Researcher: The target is a DUF4286 family protein from Porphyromonas gingivalis: MVLYNITWVTEAAVEETLIDYLRSTFIPSVVSDGSMHSPALHRIEKGAQEEGVSLALHFFADQSTDIDEYWCGPGAKHIATLIGKFGNRVMGFATTMRRIEL

The starting antibody Fv, numbered sequentially along each chain, is: VH: DVKLVESGGGLVKLGGSLKLSCAASGFNFDIYFMSWVRQTPEKRLELVAVISMSGSKTYYPDTVKGRFTISRDNAQNTLYLQMSSLKSEDTALYYCARLNIFRLFSIDYWGQGTTLTVSS VL: DVVMTQTPLSLPVSLGDQASISCRSSQSLVDSDGNTFLHWYLQKPGQSPKLLIYKVSIRASGVPDRFSGSGSGTDFTLKISRVEAEDLGVYFCSQSEEYPFTFGGGTKLEIK

Backbone model:
């Protein structure tokens, strides 16, 4: 099982609008494919002097090949649409993680 | 700092083979689609190959399909281009290029390039 | 393959002038969701290309606001409102809507 994490970075003024878009549009679009599942969204806590907002959006996939397949095609379109809505006010970065059994 | 450092270029005879390497540092290599792009002596830019994050998907334009193989070693942060059956039109400066899915698969970082010259 | 055609091939300017570069694609660069996959790169003399603008009009990080991109469908324009010496070089448009990703032939911005 592989975790695909997108870190979304934005300014505080945009955070509420971004969370609303993620909840109402981006996350439903991604999970409807079936290869990305179990979404979770977290705000990354920052120190008092740090500016901006970082959100971690997690999805699980069964295999790394599912991540490649999805984000090579339909996932890239959903990202492009989000970027078009928010422009330079939102930036995204991805991280993949392999689950270690406990 | 993001760094992409290509190596392995040189002079090769027609029909020969050569393997290019690209050492990546300063970023998390395994979350980026990677590519090779060449700049011909006429200064035209041409996509040569694309590889997905895990390496499970590749793409080649028809001009190189069957002759070139892109690969990656995510443990070593290294991208490769194996070239064979080289033709004179393969003479170019070859760039290692980072594709950014969050920028609509634009190339957000280019290496310095390594030169391949194919001679008769 | 999608053919990208740039005009002009060479654009001599004086510092402080406005510059305008055209790019035309042989087919629409708009996907089924309405996103346009058109980008601009600048290759300064002796350097590798660098991303300037993506998605028609979004400036890459660190790109000054004197650069602007516009257009739709198959016709696109890059404008520089006040040319500075650091803006000189070759500009390439590019598409990533369809494999293989393709580039325009380049426009050389140079001082008169």
């Amino acid at each position: 099982m592989v975790l695909y994490n997108i870190t979304w970075v934005t300014e505080a003024a945009v955070e509420e609008t971004l969370i609303d878009y993620l909840r109402s549009t981006f996350i439903p679009s991604v999970v409807s494919d079936g290869s990305m599942h179990s979404p979770a969204l977290h705000r990354i806590e920052k120190g008092a002097q740090e500016e901006g907002v970082s959100l971690a959006l997690h999805f699980f996939a069964d295999q790394s090949t599912d991540i490649d397949e999805y984000w090579c095609g339909p996932g890239a379109k959903h990202i492009a649409t989000l970027i078009g809505k928010f422009g330079n006010r939102v930036m995204g970065f991805a991280t993949t993680m392999r689950r270690i059994e406990l | 700092d993001v760094k992409l450092v290509e190596s392995g270029g040189g002079l090769v005879k027609l029909g020969g083979s050569l393997k290019l390497s690209c050492a990546a540092s300063g970023f998390n290599f395994d979350i980026y689609f990677m590519s090779w792009v060449r700049q011909t002596p006429e200064k035209r830019l041409e996509l040569v190959a694309v590889i997905s994050m895990s390496g499970s998907k590749t793409y080649y334009p028809d001009t190189v399909k069957g002759r070139f193989t892109i690969s990656r070693d995510n443990a070593q942060n290294t991208l490769y281009l194996q070239m064979s059956s080289l033709k004179s039109e393969d003479t170019a400066l070859y760039y290692c290029a980072r594709l950014n899915i969050f920028r609509l698969f634009s190339i957000d970082y280019w290496g310095q390039g390594t030169t391949l010259t194919v001679s008769s | 393959d999608v053919v990208m055609t740039q005009t002009p091939l060479s654009l001599p300017v004086s510092l402080g002038d406005q510059a305008s570069i055209s790019c035309r694609s042989s087919q629409s660069l708009v996907d089924s969701d309405g996103n346009t996959f058109l980008h601009w790169y600048l290759q300064k003399p002796g350097q590798s290309p660098k991303l300037l603008i993506y998605k028609v009009s979004i400036r890459a990080s660190g790109v000054p606001d004197r650069f602007s991109g516009s257009g739709s469908g198959t016709d696109f324009t890059l404008k520089i409102s006040r040319v500075e010496a650091e803006d000189l070089g070759v500009y390439f448009c590019s598409q990533s809507e369809e494999y293989p990703f393709t580039f325009g032939g380049g426009t050389k911005l140079e001082i008169k």

Modeller: Every structure and every change in binding described here is a prediction, with no measurement behind it.

Researcher: The first step is heavy M53P + light D31E + light F37W, in CDR-H2 and CDR-L1. What happens?

Modeller: Predicted affinity rises, and this becomes the parent, the design that later replacements build on. Light F37 only grazes target A80, whereas the larger tryptophan lies against A76, K77 and A80 on a target helix. Heavy P53 gives up methionine's contact with target Y4, and light E31, like the aspartate, just brushes target K77. Elsewhere, heavy L104 gains packing on target I83, and light I58 on target I83 and G87. Broader helix coverage may explain the gain, but no single replacement can take the credit.

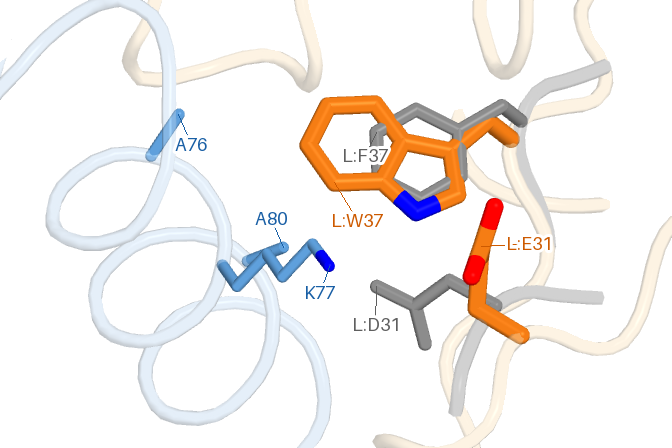
Light F37W and light D31E beside target A76, K77 and A80, with old side chains gray, new ones orange and target residues blue. Dashes in these pictures mark polar contacts in a single prediction; the text follows the consensus of the predictions, so the two can differ.

Researcher: What about heavy F102M, in CDR-H3?

Modeller: The modelled interaction gets much weaker, so the parent stays. The phenylalanine rests on target strand residues I6, W8, G92, F93 and A94, and on helix residue I79. With methionine, the antibody cannot be placed reliably. A flexible chain probably cannot fill this hydrophobic patch as a broad ring does.

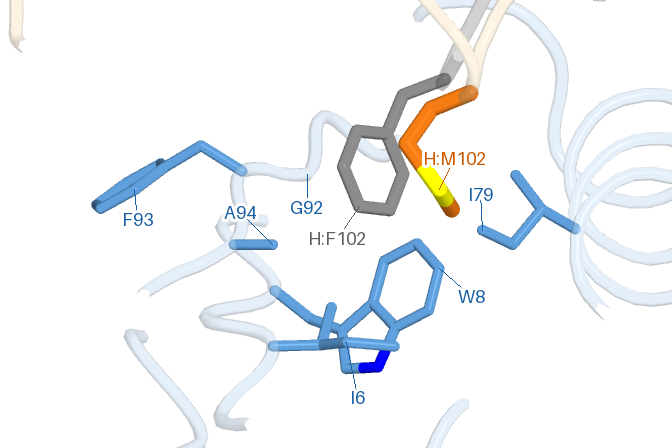
Heavy F102M, overlaid on the parent's pose, with target I6, W8, I79 and F93.

Researcher: And heavy I101W + light Y54H + light I58T, spanning CDR-H3, the light framework and CDR-L2?

Modeller: This is expected to be a far weaker binder, and it is dropped. In the parent, heavy I101 contacts target I79, light Y54 skims target I83 and N88, and light I58 sits against target I83, G87 and N88. The variant has no dependable pose. Crowding by tryptophan and lost hydrophobic packing are both plausible, but cannot be separated.

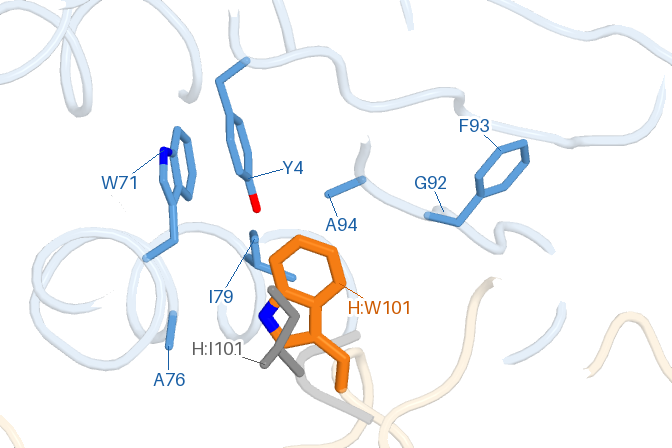
Heavy I101W among target Y4, W71, A76, I79 and F93.

Researcher: How does light N35H, in CDR-L1, fare?

Modeller: Predicted affinity falls, so asparagine stays. Both side chains contact target A80 and hydrogen-bond to T81, but only asparagine also bonds to the backbone of target K77. That bond seems to be worth more than the new packing of histidine on target T81 and heavy F105 on target C72.

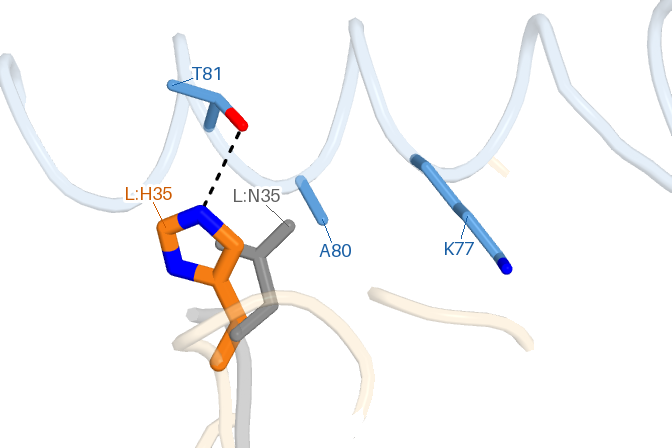
Light N35H beside target K77, A80 and T81.

Researcher: What does the framework replacement light Y54S do?

Modeller: It makes the modelled interaction much weaker and is not kept. Tyrosine only brushes target I83 and N88, and serine makes no lasting contact. Heavy L104 loses its packing on target I83, while heavy R103 gains a hydrogen bond to the backbone of target V90. The tyrosine's own contacts hardly explain so large a loss, so it may brace neighbouring loops.

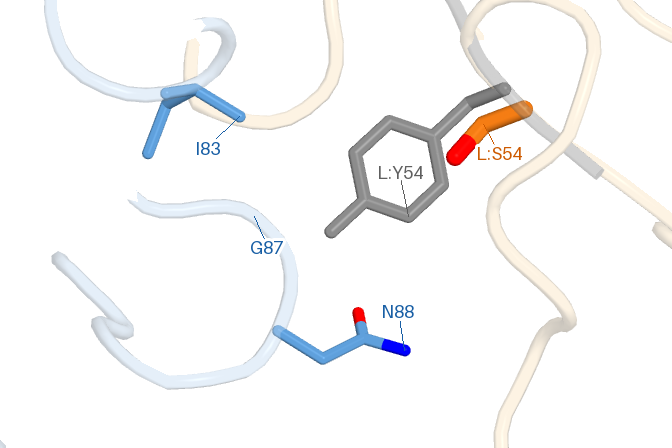
Light Y54S near target I83, G87 and N88.

Researcher: What happens with heavy I101F on its own?

Modeller: Predicted affinity falls sharply, and the parent keeps isoleucine. That side chain fits against target I79, while the phenylalanine variant has no trustworthy pose. Both are hydrophobic, which suggests a problem of size or shape, consistent with the step that included tryptophan here.

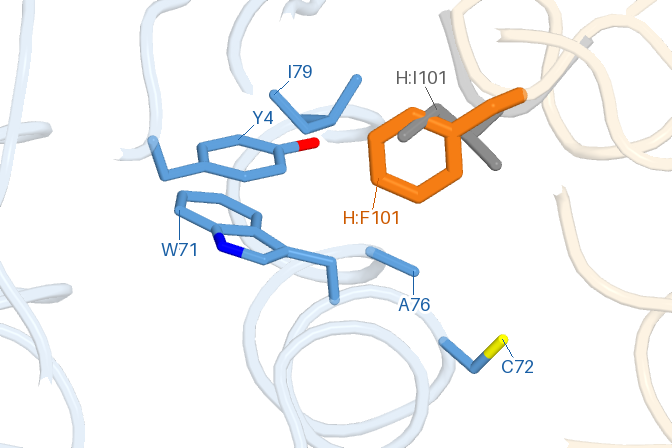
Heavy I101F with target Y4, W71, C72, A76 and I79.

Researcher: And heavy F102V + light I58H?

Modeller: A much weaker binder is expected, so neither is kept. The complex is too uncertain to assign new contacts. Valine is probably too short to span the target patch around I6, W8 and F93, and histidine may suit target I83 less well than isoleucine. Either could contribute.

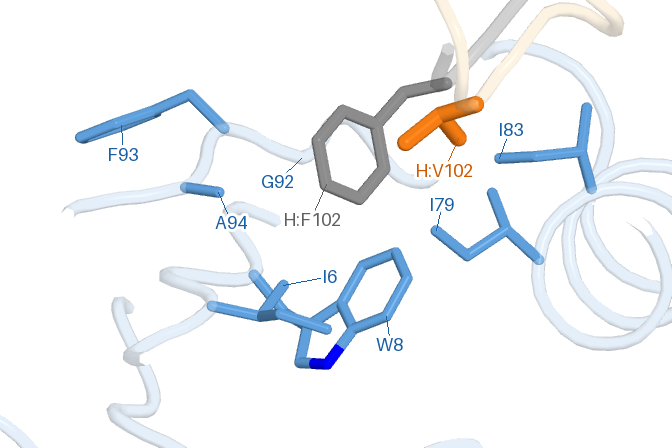
Heavy F102V, overlaid on the parent's pose, with target I6, W8, I79 and F93.

Researcher: What comes of heavy F105E, also in CDR-H3?

Modeller: The modelled interaction gets far weaker, and phenylalanine stays. Its ring lightly touches target W71, C72 and A76, and glutamate still grazes C72 and A76, so the contacts explain little. The cost may come from placing a charge beside a nonpolar surface, or from losing a ring that supports the loop.

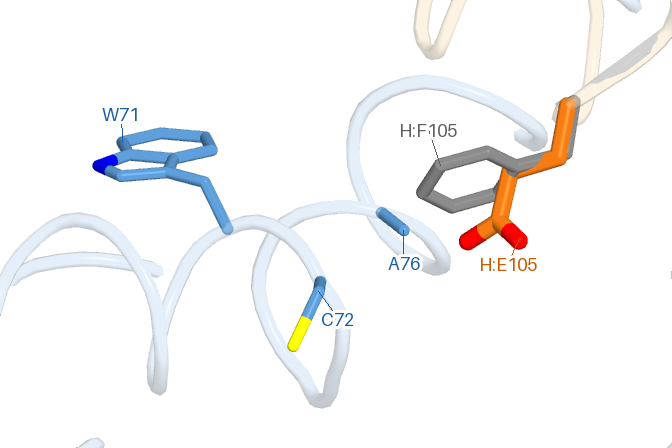
Heavy F105E beside target W71, C72 and A76.

Researcher: How about heavy I31N, in CDR-H1?

Modeller: Predicted affinity rises, giving a new parent. Isoleucine simply leans on target A94 and T95. Asparagine still contacts A94 and adds hydrogen bonds to the target backbone at A94 and T96. This strand apparently offers backbone groups that an amide can satisfy and a hydrocarbon cannot. Heavy K57 also regains the salt bridge to target E69 that it makes in the starting design.

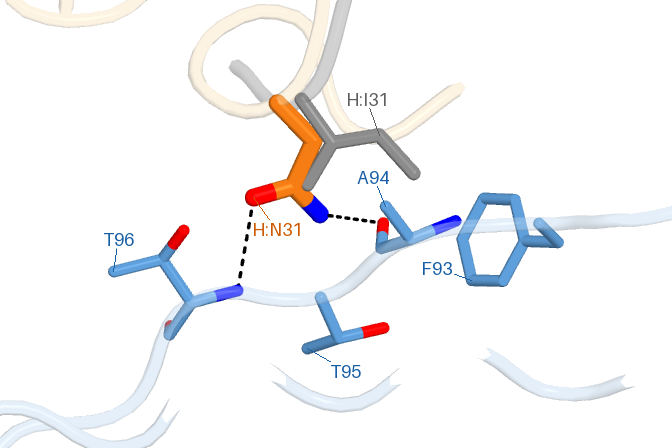
Heavy I31N along target F93, A94, T95 and T96.

Researcher: What about heavy N31Q + heavy S52F, in CDR-H1 and CDR-H2?

Modeller: The modelled interaction gets stronger, and both pass into the parent. The longer glutamine leaves target A94, lies against T95 and T96, and hydrogen-bonds to both the backbone and side chain of T96. Heavy F52 trades serine's hydrogen bond to target D68 for packing across D68, E69 and C72. Heavy F33 and P53 also settle against target D68, though heavy S56 loses its bond to it. The amide's reach, the ring's coverage or both could be responsible.

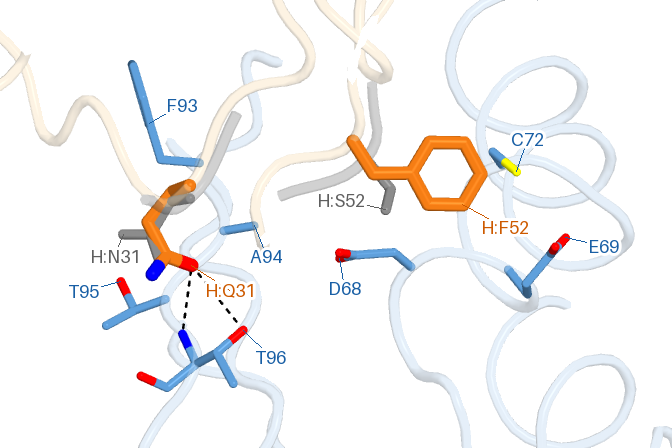
Heavy N31Q and heavy S52F with target D68, E69, C72, T95 and T96.

Researcher: And heavy F52W + light I58S?

Modeller: Predicted affinity falls steeply, leaving the parent unchanged. Tryptophan holds on to target D68 and C72 but loses E69. Serine barely reaches target N88, where isoleucine covers I83, G87 and N88. Target D68 also loses packing from heavy F33 and P53 and a backbone hydrogen bond from heavy S54. New bonds from heavy S56 to target D68 and light Y54 to target N88 apparently fail to make up for poorer packing at both sites.

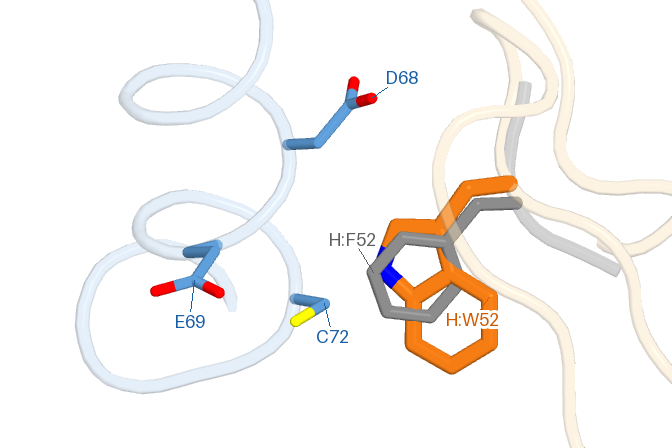
Heavy F52W beside target D68, E69 and C72.

Researcher: What does heavy P53T + light R59E do, in CDR-H2 and CDR-L2?

Modeller: Predicted affinity is about level, so the parent stays. Threonine keeps proline's contact with target D68 and adds hydrogen bonds to it, but heavy S54 loses one, perhaps offsetting the gain. Light position 59 bonds to target N88 through its own backbone in both designs, which may be why reversing its charge is tolerated.

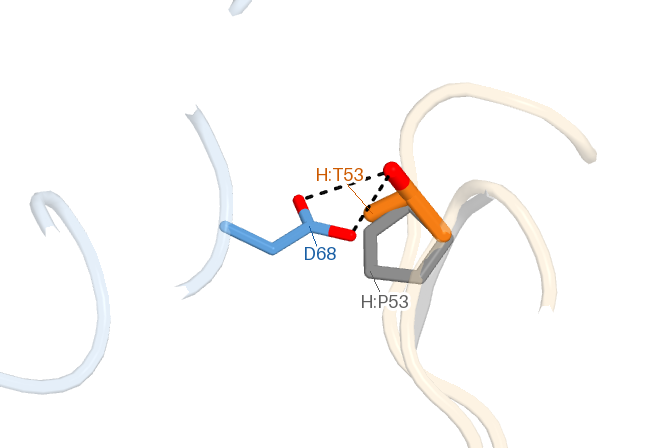
Heavy P53T next to target D68.

Researcher: How does heavy F33E + heavy P53I + heavy F102H fare, across the heavy CDRs?

Modeller: It is expected to be a far weaker binder and is set aside. In the parent, heavy F33 contacts target D68 and C72, heavy P53 contacts target D68, and heavy F102 fills the hydrophobic patch. No reliable pose emerges for the variant. Glutamate may repel target D68, and histidine may be too polar for the patch, but the effects are not isolated.

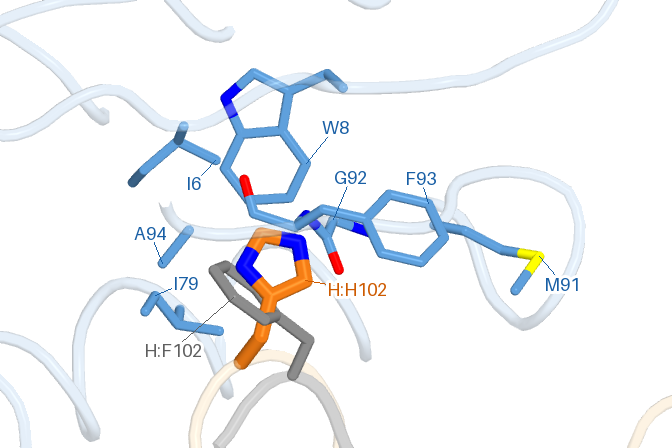
Heavy F102H, overlaid on the parent's pose, with target I6, W8, I79 and F93.

Researcher: And light K55R, in CDR-L2?

Modeller: The modelled interaction is essentially unchanged, and lysine remains. Both side chains lie against target G84, and arginine adds a hydrogen bond to the backbone of target A80. That bond may do little more than replace one to water.

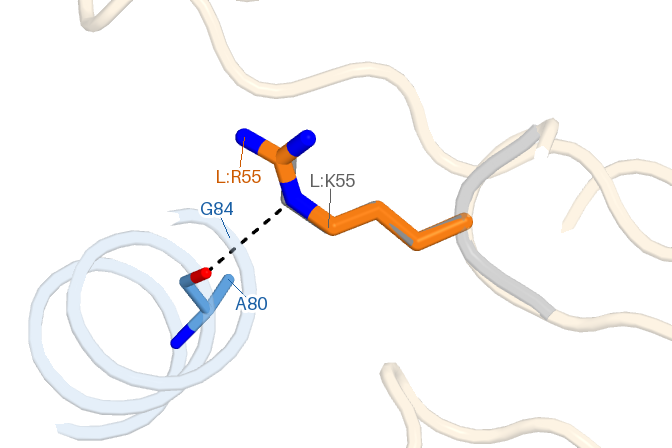
Light K55R near target A80 and G84.

Researcher: What about heavy S56R + heavy K57Y, in CDR-H2?

Modeller: Predicted affinity falls a long way, so the parent stands. Arginine forms a salt bridge with target D66, which serine only grazes. Tyrosine hydrogen-bonds to target D66 and rests on D66 and D68, but lysine's salt bridge to target E69 is gone. Heavy Q31 also loses its packing and side-chain bond to target T96, and heavy F33 comes off target D68. These losses probably outweigh the new contacts.

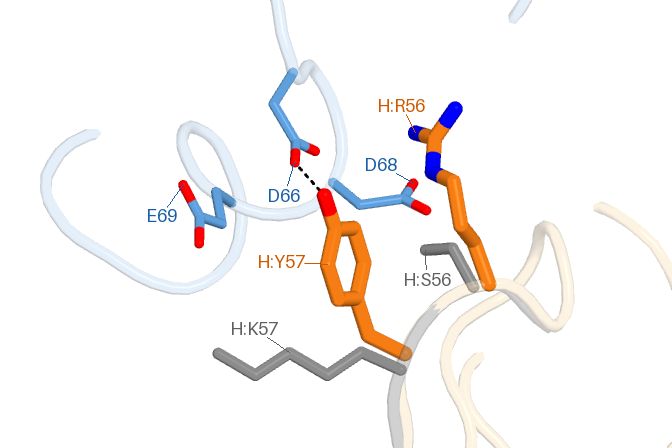
Heavy S56R and heavy K57Y with target D66, D68 and E69.

Researcher: Which design comes out best overall?

Modeller: The one carrying heavy I31Q + heavy S52F + heavy P53 in place of methionine, together with light D31E + light F37W. It is expected to be a much stronger binder than the starting antibody. Its sequence is: VH: DVKLVESGGGLVKLGGSLKLSCAASGFNFDQYFMSWVRQTPEKRLELVAVIFPSGSKTYYPDTVKGRFTISRDNAQNTLYLQMSSLKSEDTALYYCARLNIFRLFSIDYWGQGTTLTVSS VL: DVVMTQTPLSLPVSLGDQASISCRSSQSLVESDGNTWLHWYLQKPGQSPKLLIYKVSIRASGVPDRFSGSGSGTDFTLKISRVEAEDLGVYFCSQSEEYPFTFGGGTKLEIK

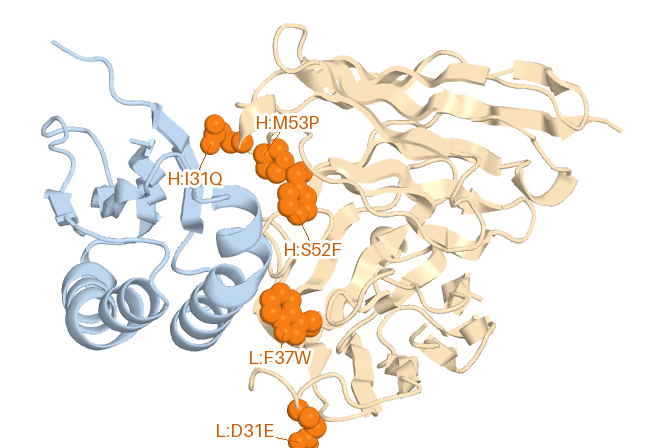
The whole final complex, with the target pale blue, the binder pale orange and side chains that differ from the start as orange spheres.

Researcher: What does this target want from a binder?

Modeller: The predictions favor a closely fitted hydrophobic centre, with heavy F102 on the target patch around I6, W8 and F93, and a compact heavy I101 against target I79. Heavy F105 and light Y54 are worth keeping despite their modest contacts. They also favor amides where the target's backbone is within reach: heavy position 31 at the strand around target T96, and light N35 at target K77.

Along the helices, the best design has aromatic rings at heavy F33, heavy F52 and light W37, light I58 on target I83, and heavy K57 paired with target E69, though the evidence for these comes from combined replacements. Light positions 55 and 59 and heavy position 53 appear more tolerant. The predictions argue against replacing heavy F102, putting a bulky ring at heavy 101 or an acid at heavy 105, shrinking light Y54, or giving up established contacts just to add a polar one.